# Fitting a helical minibinder to a VapC toxin

This site on a type II toxin-antitoxin system VapC family toxin poses a problem of mixed chemistry. Leucine, isoleucine and aromatic side chains lie beside aspartates and glutamates, so a binder has to cover greasy surface while accommodating charges that are costly to strip of water.

Target sequence: MLDASAVIAWLKDEPGAALVDLALEGVGRAVISTVNLAEVMSFAAQAGQQTEEIMGLLRETGLAFLPLSTTQARRIGDLRPLTASAGLSLGDRACLALGQELGAQVLTTDRVWADLELSGLMVKLLR

Starting 63-residue minibinder: MSEREERRELLRRLLELKAELRAVRAYIAENGRPDAAARRLIVAILREMFRVMRRYAWRPPSR

This is the structural model for those sequences.
Amino acid sequence: MLDASAVIAWLKDEPGAALVDLALEGVGRAVISTVNLAEVMSFAAQAGQQTEEIMGLLRETGLAFLPLSTTQARRIGDLRPLTASAGLSLGDRACLALGQELGAQVLTTDRVWADLELSGLMVKLLR
Amino acid sequence: MSEREERRELLRRLLELKAELRAVRAYIAENGRPDAAARRLIVAILREMFRVMRRYAWRPPSR
């Protein structure tokens, strides 16, 4: 499962992009929360791309878009006291909440996430 | 290269990428699902779109 930073690094072909390629090709299905997808769409728009076209291409890579659920919204709330000192955004906590729900490995460029000791969460740094 | 020539190169490159994309999508539609090769081509096209837009759309002024 991917956060926005992982997708953006992958789009730019930055170090660690090969790990995202492997996740898309792997046995497990790569996923992104629609909260983090919105961040990627914002990046695409600022880069002068048509967001509808980029979203379609992302879907065609095999990346699954999972909508934010009410269960995830509650988990996002529960995560706030556990992540407050790390300065994680709402979008960051949405990614972590989905990762906890699925028991999935979370790929990110954010080193702070690797230091979190959260139940049911596995973090992999791209860099 | 002049700004006008760079814009023409940008447009040419984007049209080539869109043509490549149409071909990959036709292949996927004919086979019902993307296979690994089609997925890799989509990824390459996607990355190249961002690279081309960044290279040709943003240029700092000369001194």

The starting design met the target with two helices. Helix 1 lay along target Glu53, Leu57 and Glu60, while helix 2 reached from target Trp10 and Leu11 to the region around Phe43 and Gln49. Each variant was made from the running best and compared with it, and all edits were to the binder. Every structure and binding outcome here was computed, and none was measured.

## 1. Leu21Ile

Leu21Ile came out ahead in the prediction and became the running best. Both side chains packed against target Leu57 from helix 1. Isoleucine branches closer to the backbone and may have fitted more comfortably, but the contacts did not explain the gain.

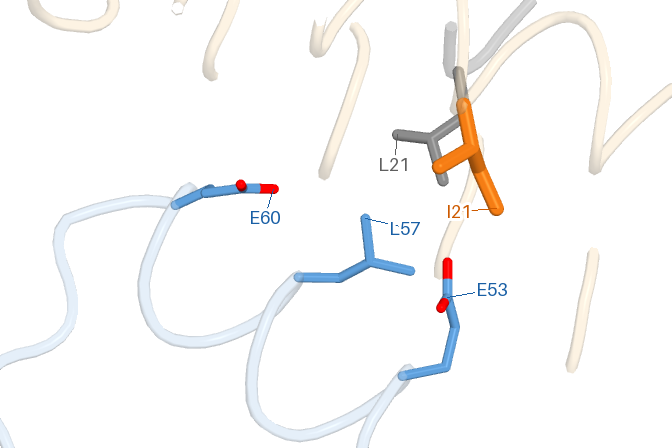
Leu21Ile near target Glu53, Leu57 and Glu60, with the old side chain in gray, the new one in orange and target residues in blue. Each close-up shows one of several predicted models, with close polar atoms joined by dashes; only those that persist from model to model count as bonds in the text.

## 2. Arg25Asn, Val43Phe and Arg47Met

Combining Arg25Asn, Val43Phe and Arg47Met greatly reduced predicted binding, and the model could not place the binder reliably. Arg25 had formed salt bridges with target Glu53 and Glu60, and Val43 had rested on target Trp10 and Thr61. Arg47 had paired with target Asp21 and hydrogen-bonded to the Trp10 backbone. Lost charges or added bulk could have been responsible, but no edit could be singled out.

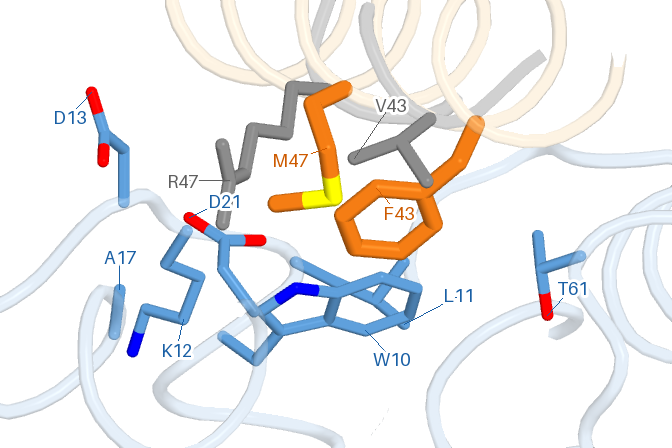
Arg47Met and Val43Phe, laid onto the earlier design's pose, near target Trp10, Leu11, Asp13, Asp21 and Thr61.

## 3. Arg54Glu

Arg54Glu gave a better predicted binder and was carried forward. Arg54, on helix 2, had grazed target Lys12, whereas the glutamate made no lasting contact. Removing a positive charge near that lysine plausibly eased repulsion.

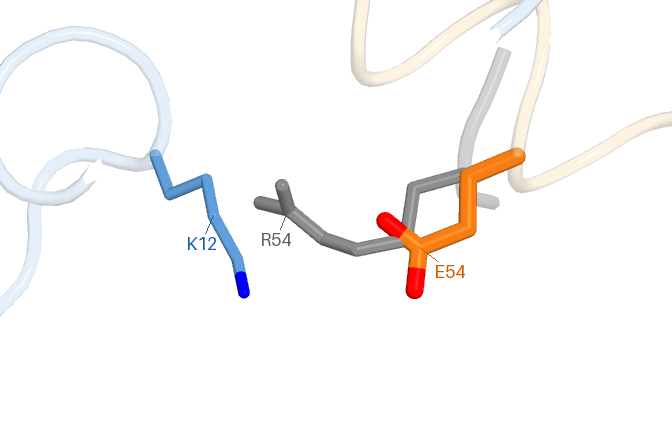
Arg54Glu beside target Lys12.

## 4. Lys18Arg

Lys18Arg fell far behind in the prediction and was dropped. Lys18, on helix 1, had bridged to target Glu53 in the starting design but had no consistent partner in the running best. With arginine, the binder's placement became uncertain. The charge was conserved, and the contacts offered no explanation.

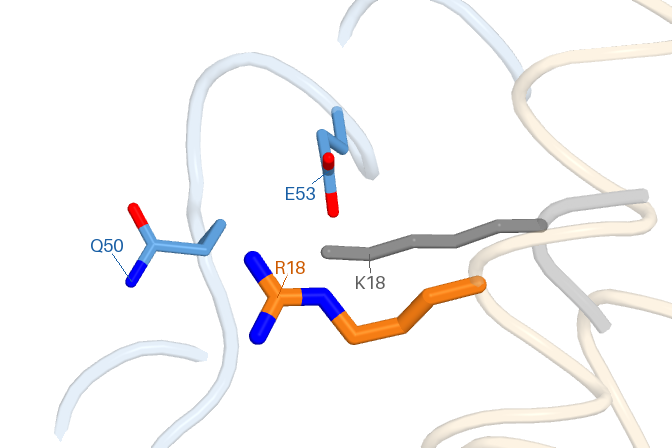
Lys18Arg near target Gln50 and Glu53.

## 5. Leu14His, Ile21Gly and Arg25Leu

Together, Leu14His, Ile21Gly and Arg25Leu improved predicted binding, and all three entered the running best. Leu25 gave up the arginine's salt bridge to target Glu60 but packed across Gly56, Leu57 and Glu60. Gly21 only brushed target Leu57, and His14 lightly touched target Gln49, where leucine had made no regular contact.

Elsewhere, binder Lys18 regained its salt bridge to target Glu53 and hydrogen-bonded to Gln50, while binder Ile42, Met49 and Trp58 lost some packing. Helix 1 may have settled differently with less bulk at position 21, though the credit belonged to the group.

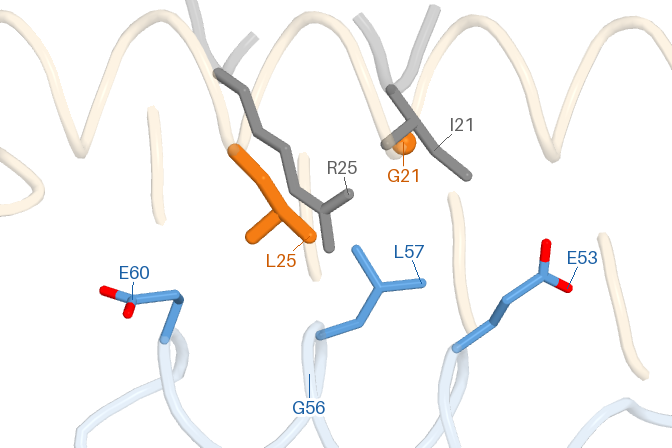
Arg25Leu and Ile21Gly near target Glu53, Gly56, Leu57 and Glu60.

## 6. Lys18Arg

In this background, Lys18Arg was computed to be favorable and was kept. Arginine retained the salt bridge to target Glu53 but lost the lysine's packing there and its hydrogen bond to Gln50. Binder His14 gained a hydrogen bond to target Gln49, while binder Leu46 lost contact with target Leu58.

The same edit had been strongly unfavorable in variant 4. The intervening helix 1 edits may have positioned the larger guanidinium group to meet the glutamate, a reminder that a substitution's value depends on its neighbors.

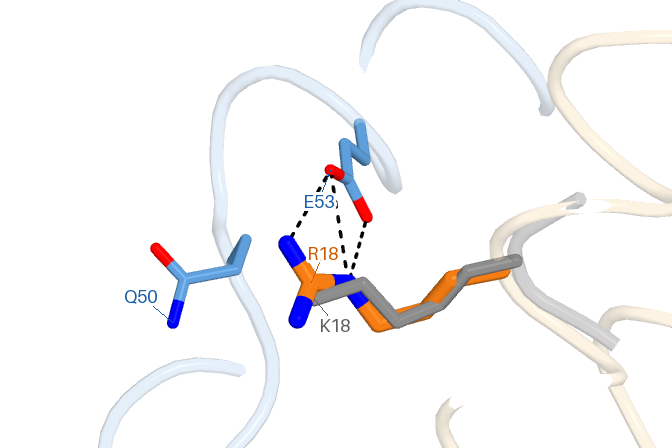
Lys18Arg with target Gln50 and Glu53.

## 7. Leu25Phe

Leu25Phe had a strongly negative predicted effect, so leucine stayed. The ring still lay against target Gly56 and Leu57 but no longer packed on Glu60, and binder His14 lost its hydrogen bond to target Gln49. A rigid ring may have nudged helix 1 out of position.

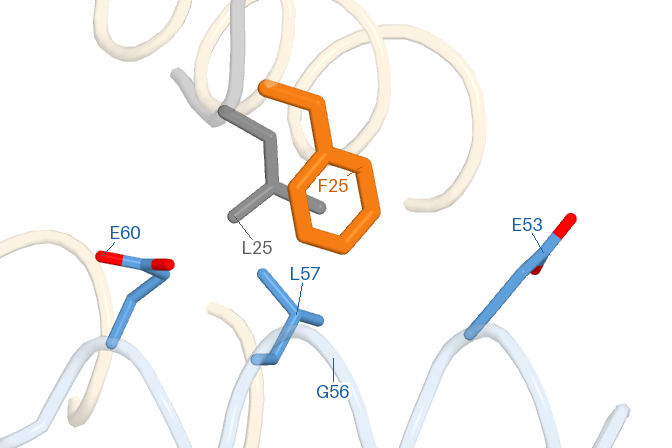
Leu25Phe near target Glu53, Gly56, Leu57 and Glu60.

## 8. Phe50Ser

Phe50Ser produced a much poorer predicted binder and was discarded. Phe50, on helix 2, had filled a pocket lined by target Leu11, Phe43, Ala44, Ala47, Gln49 and Ile54. Serine merely skimmed target Leu11, Lys12 and Gln49, and the hydrogen bonds from binder His14 and Met49 to Gln49 disappeared. New contacts, including a salt bridge from binder Glu54 to target Lys12, apparently could not compensate for vacating a largely nonpolar pocket.

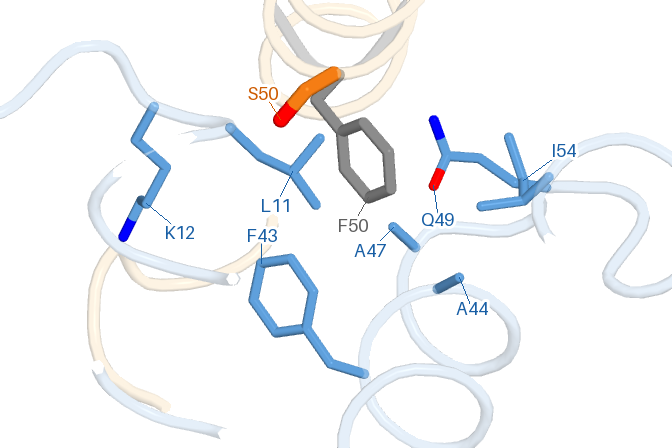
Phe50Ser among target Leu11, Phe43, Ala44, Ala47, Gln49 and Ile54.

## 9. Phe50Tyr

Phe50Tyr also sharply reduced predicted binding and was set aside. No dependable arrangement of the complex emerged. Tyrosine adds only a hydroxyl, which suggests that the pocket lacked either room or a hydrogen-bonding partner for it.

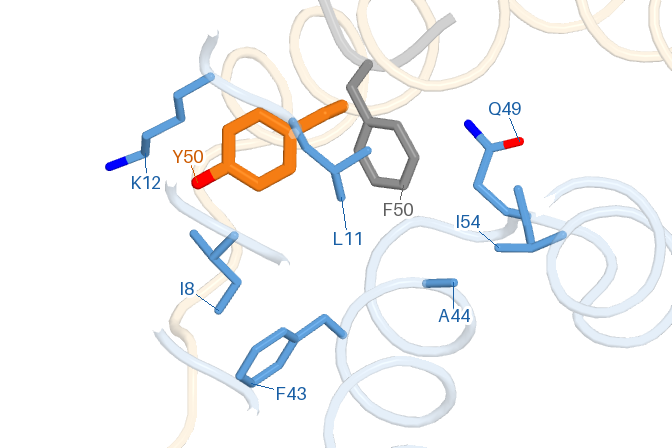
Phe50Tyr near target Ile8, Leu11, Phe43, Ala44, Gln49 and Ile54.

## 10. Pro34Ala, Leu46Gln and Phe50Asn

The variant carrying Pro34Ala, Leu46Gln and Phe50Asn came out far behind in the prediction, with its position on the target unresolved. Pro34, in the connecting loop, had only grazed target Glu60. Leu46 had packed against target Leu11, Ile54 and Leu57, beside the pocket holding binder Phe50. Putting polar amides on this greasy surface was a likely cause, though the edits' shares were unknown.

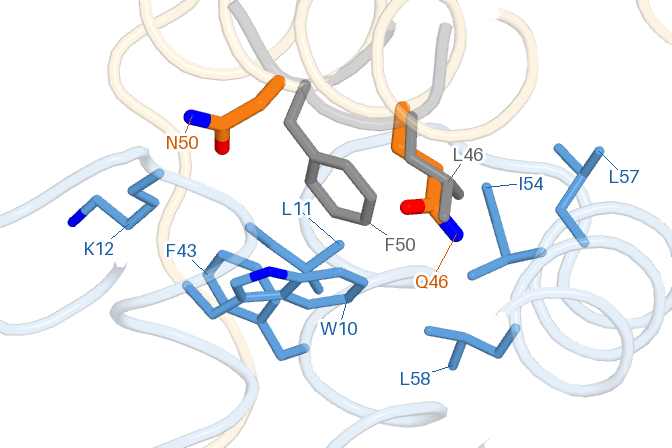
Phe50Asn and Leu46Gln, laid onto the earlier design's pose, near target Leu11, Phe43, Ile54, Leu57 and Leu58.

## 11. Pro34Ala

Alone, Pro34Ala left predicted binding essentially unchanged, and proline was retained. Alanine made the same glancing contact with target Glu60. This pointed to the two helix 2 edits as the probable trouble in the previous variant.

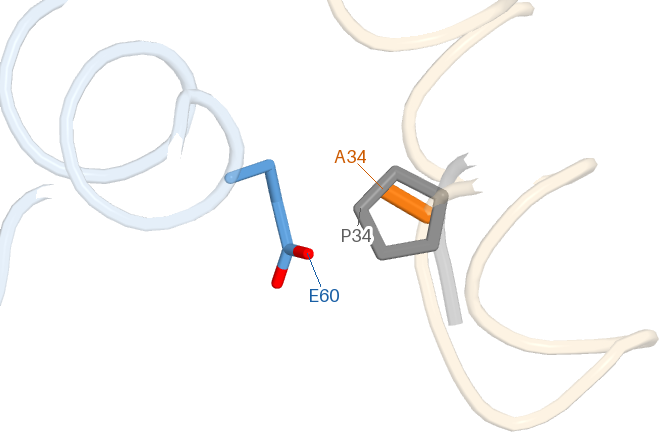
Pro34Ala beside target Glu60.

## 12. Ile28Ala, Pro34Lys and Arg47Phe

Ile28Ala, Pro34Lys and Arg47Phe were together computed to be highly unfavorable, and no trustworthy docking resulted. Ile28 had packed on target Glu60 near binder Pro34, while Arg47 had formed salt bridges with target Asp13 and Asp21. Phenylalanine cannot pair with those acids, but the smaller side chain at 28 or the new loop charge could also have contributed.

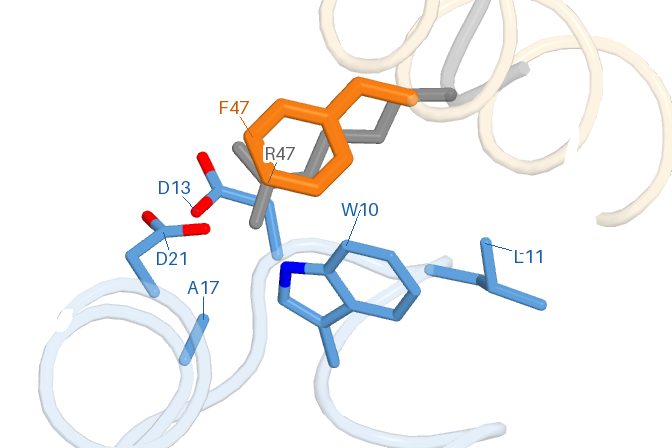
Arg47Phe near target Trp10, Leu11, Asp13, Ala17 and Asp21.

## 13. Leu25Trp

Leu25Trp was a far poorer predicted binder than the running best. The indole packed on target Glu53 and Gly56, abandoning Leu57 and Glu60, and binder His14 again lost its hydrogen bond. Binder Arg22 gained a salt bridge to target Glu53, but binder Arg33 came near the like-charged target Arg29. As with phenylalanine, a large ring seemed to disturb the fit.

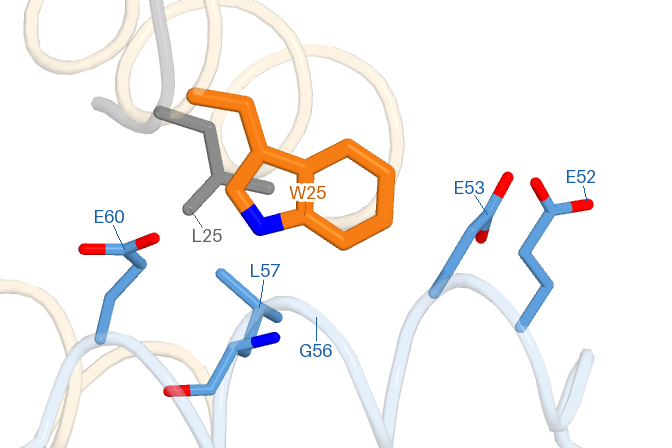
Leu25Trp near target Glu53, Gly56, Leu57 and Glu60.

## 14. Val43Thr

The predicted effect of Val43Thr was about neutral, and valine remained. Both residues packed against target Trp10. Threonine has nearly the same branched shape, which may have mattered more here than polarity.

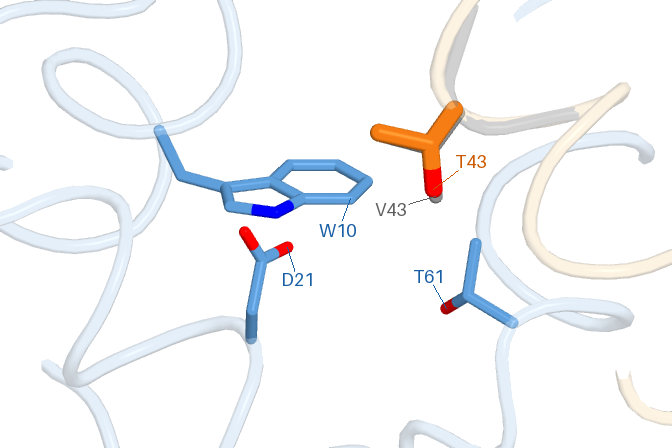
Val43Thr near target Trp10, Asp21 and Thr61.

## 15. Leu46Phe

With Leu46Phe, predicted binding was greatly reduced, and the edit was not kept. Leucine had nestled among target Leu11, Ile54 and Leu57, whereas phenylalanine left the model unsure where the binder sat. The ring was probably too bulky for that space.

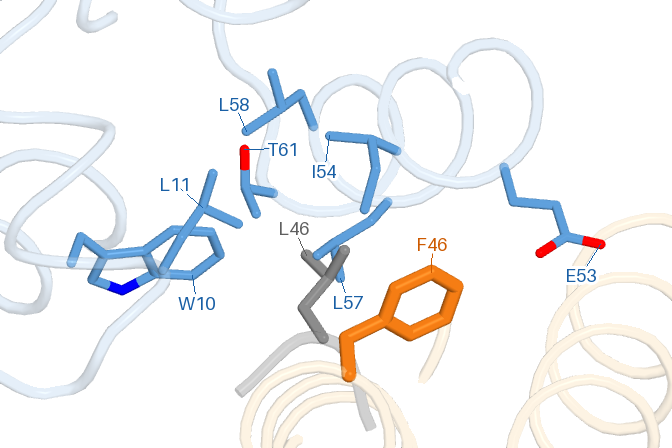
Leu46Phe among target Trp10, Leu11, Ile54, Leu57 and Leu58.

## 16. Arg47Lys

Arg47Lys came out roughly level in the prediction, so arginine stayed. Lysine preserved the salt bridges to target Asp13 and Asp21 and packed against Trp10, but lost the hydrogen bond to the Trp10 backbone and the contact with Leu11. Positive charge therefore seemed more important than that hydrogen bond.

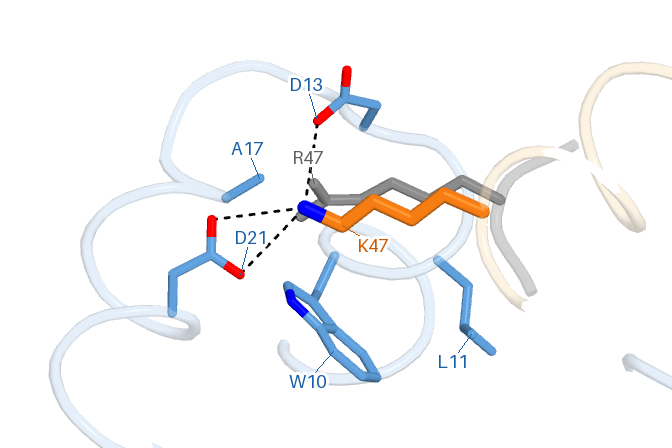
Arg47Lys near target Trp10, Leu11, Asp13 and Asp21.

## 17. Arg22Lys, Ile42Leu and Phe50Met

Arg22Lys, Ile42Leu and Phe50Met jointly had a large negative predicted effect, leaving the binder's placement in doubt. Arg22 had lightly touched target Glu53, and Ile42 had packed on target Leu57 and Glu60. Given the other results at position 50, losing the phenyl ring was the leading suspect, but methionine was never tested alone.

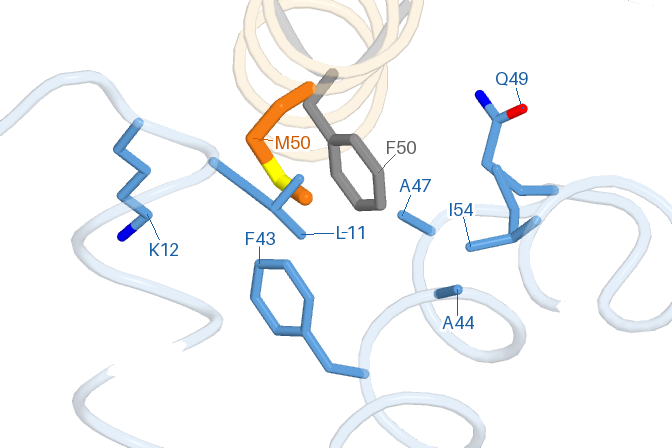
Phe50Met among target Leu11, Phe43, Ala44, Ala47, Gln49 and Ile54.

## What this target wants from a binder

The overall best was variant 6, a far better predicted binder than the start, with a confidently modelled interface. It carried Leu14His, Lys18Arg, Arg25Leu, Arg54Glu and glycine in place of the original Leu21.

Final sequence: MSEREERRELLRRHLELRAEGRAVLAYIAENGRPDAAARRLIVAILREMFRVMERYAWRPPSR

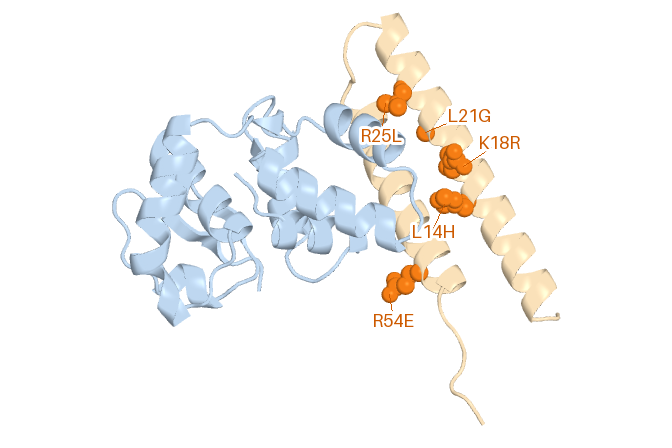
The final complex, with the target in pale blue, the binder in pale orange and side chains that differ from the start as orange spheres.

On helix 2, the predictions favored a closely fitted hydrophobic center: phenylalanine at binder position 50 in the pocket by target Phe43, and leucine at 46 against target Leu11, Ile54 and Leu57. Beside these, lysine or arginine suited position 47, facing target Asp13 and Asp21, and valine or threonine suited 43, on target Trp10. Near target Lys12, glutamate was preferred to arginine at 54.

On helix 1, they favored Leu25 across target Gly56, Leu57 and Glu60, introduced together with Gly21 and His14. Only with that group present was arginine preferred at 18, opposite target Glu53. Binder Ile28, Ile42, Met49 and Met53 completed the packing, though none was tested alone.

The predictions argued against aromatic rings at 25 or 46 and against serine or tyrosine at 50. Both variants that removed the charge at 47 also fared poorly, although each carried other edits. Overall, the models favored nonpolar side chains sized to their spaces, bordered by charges that complemented the target's.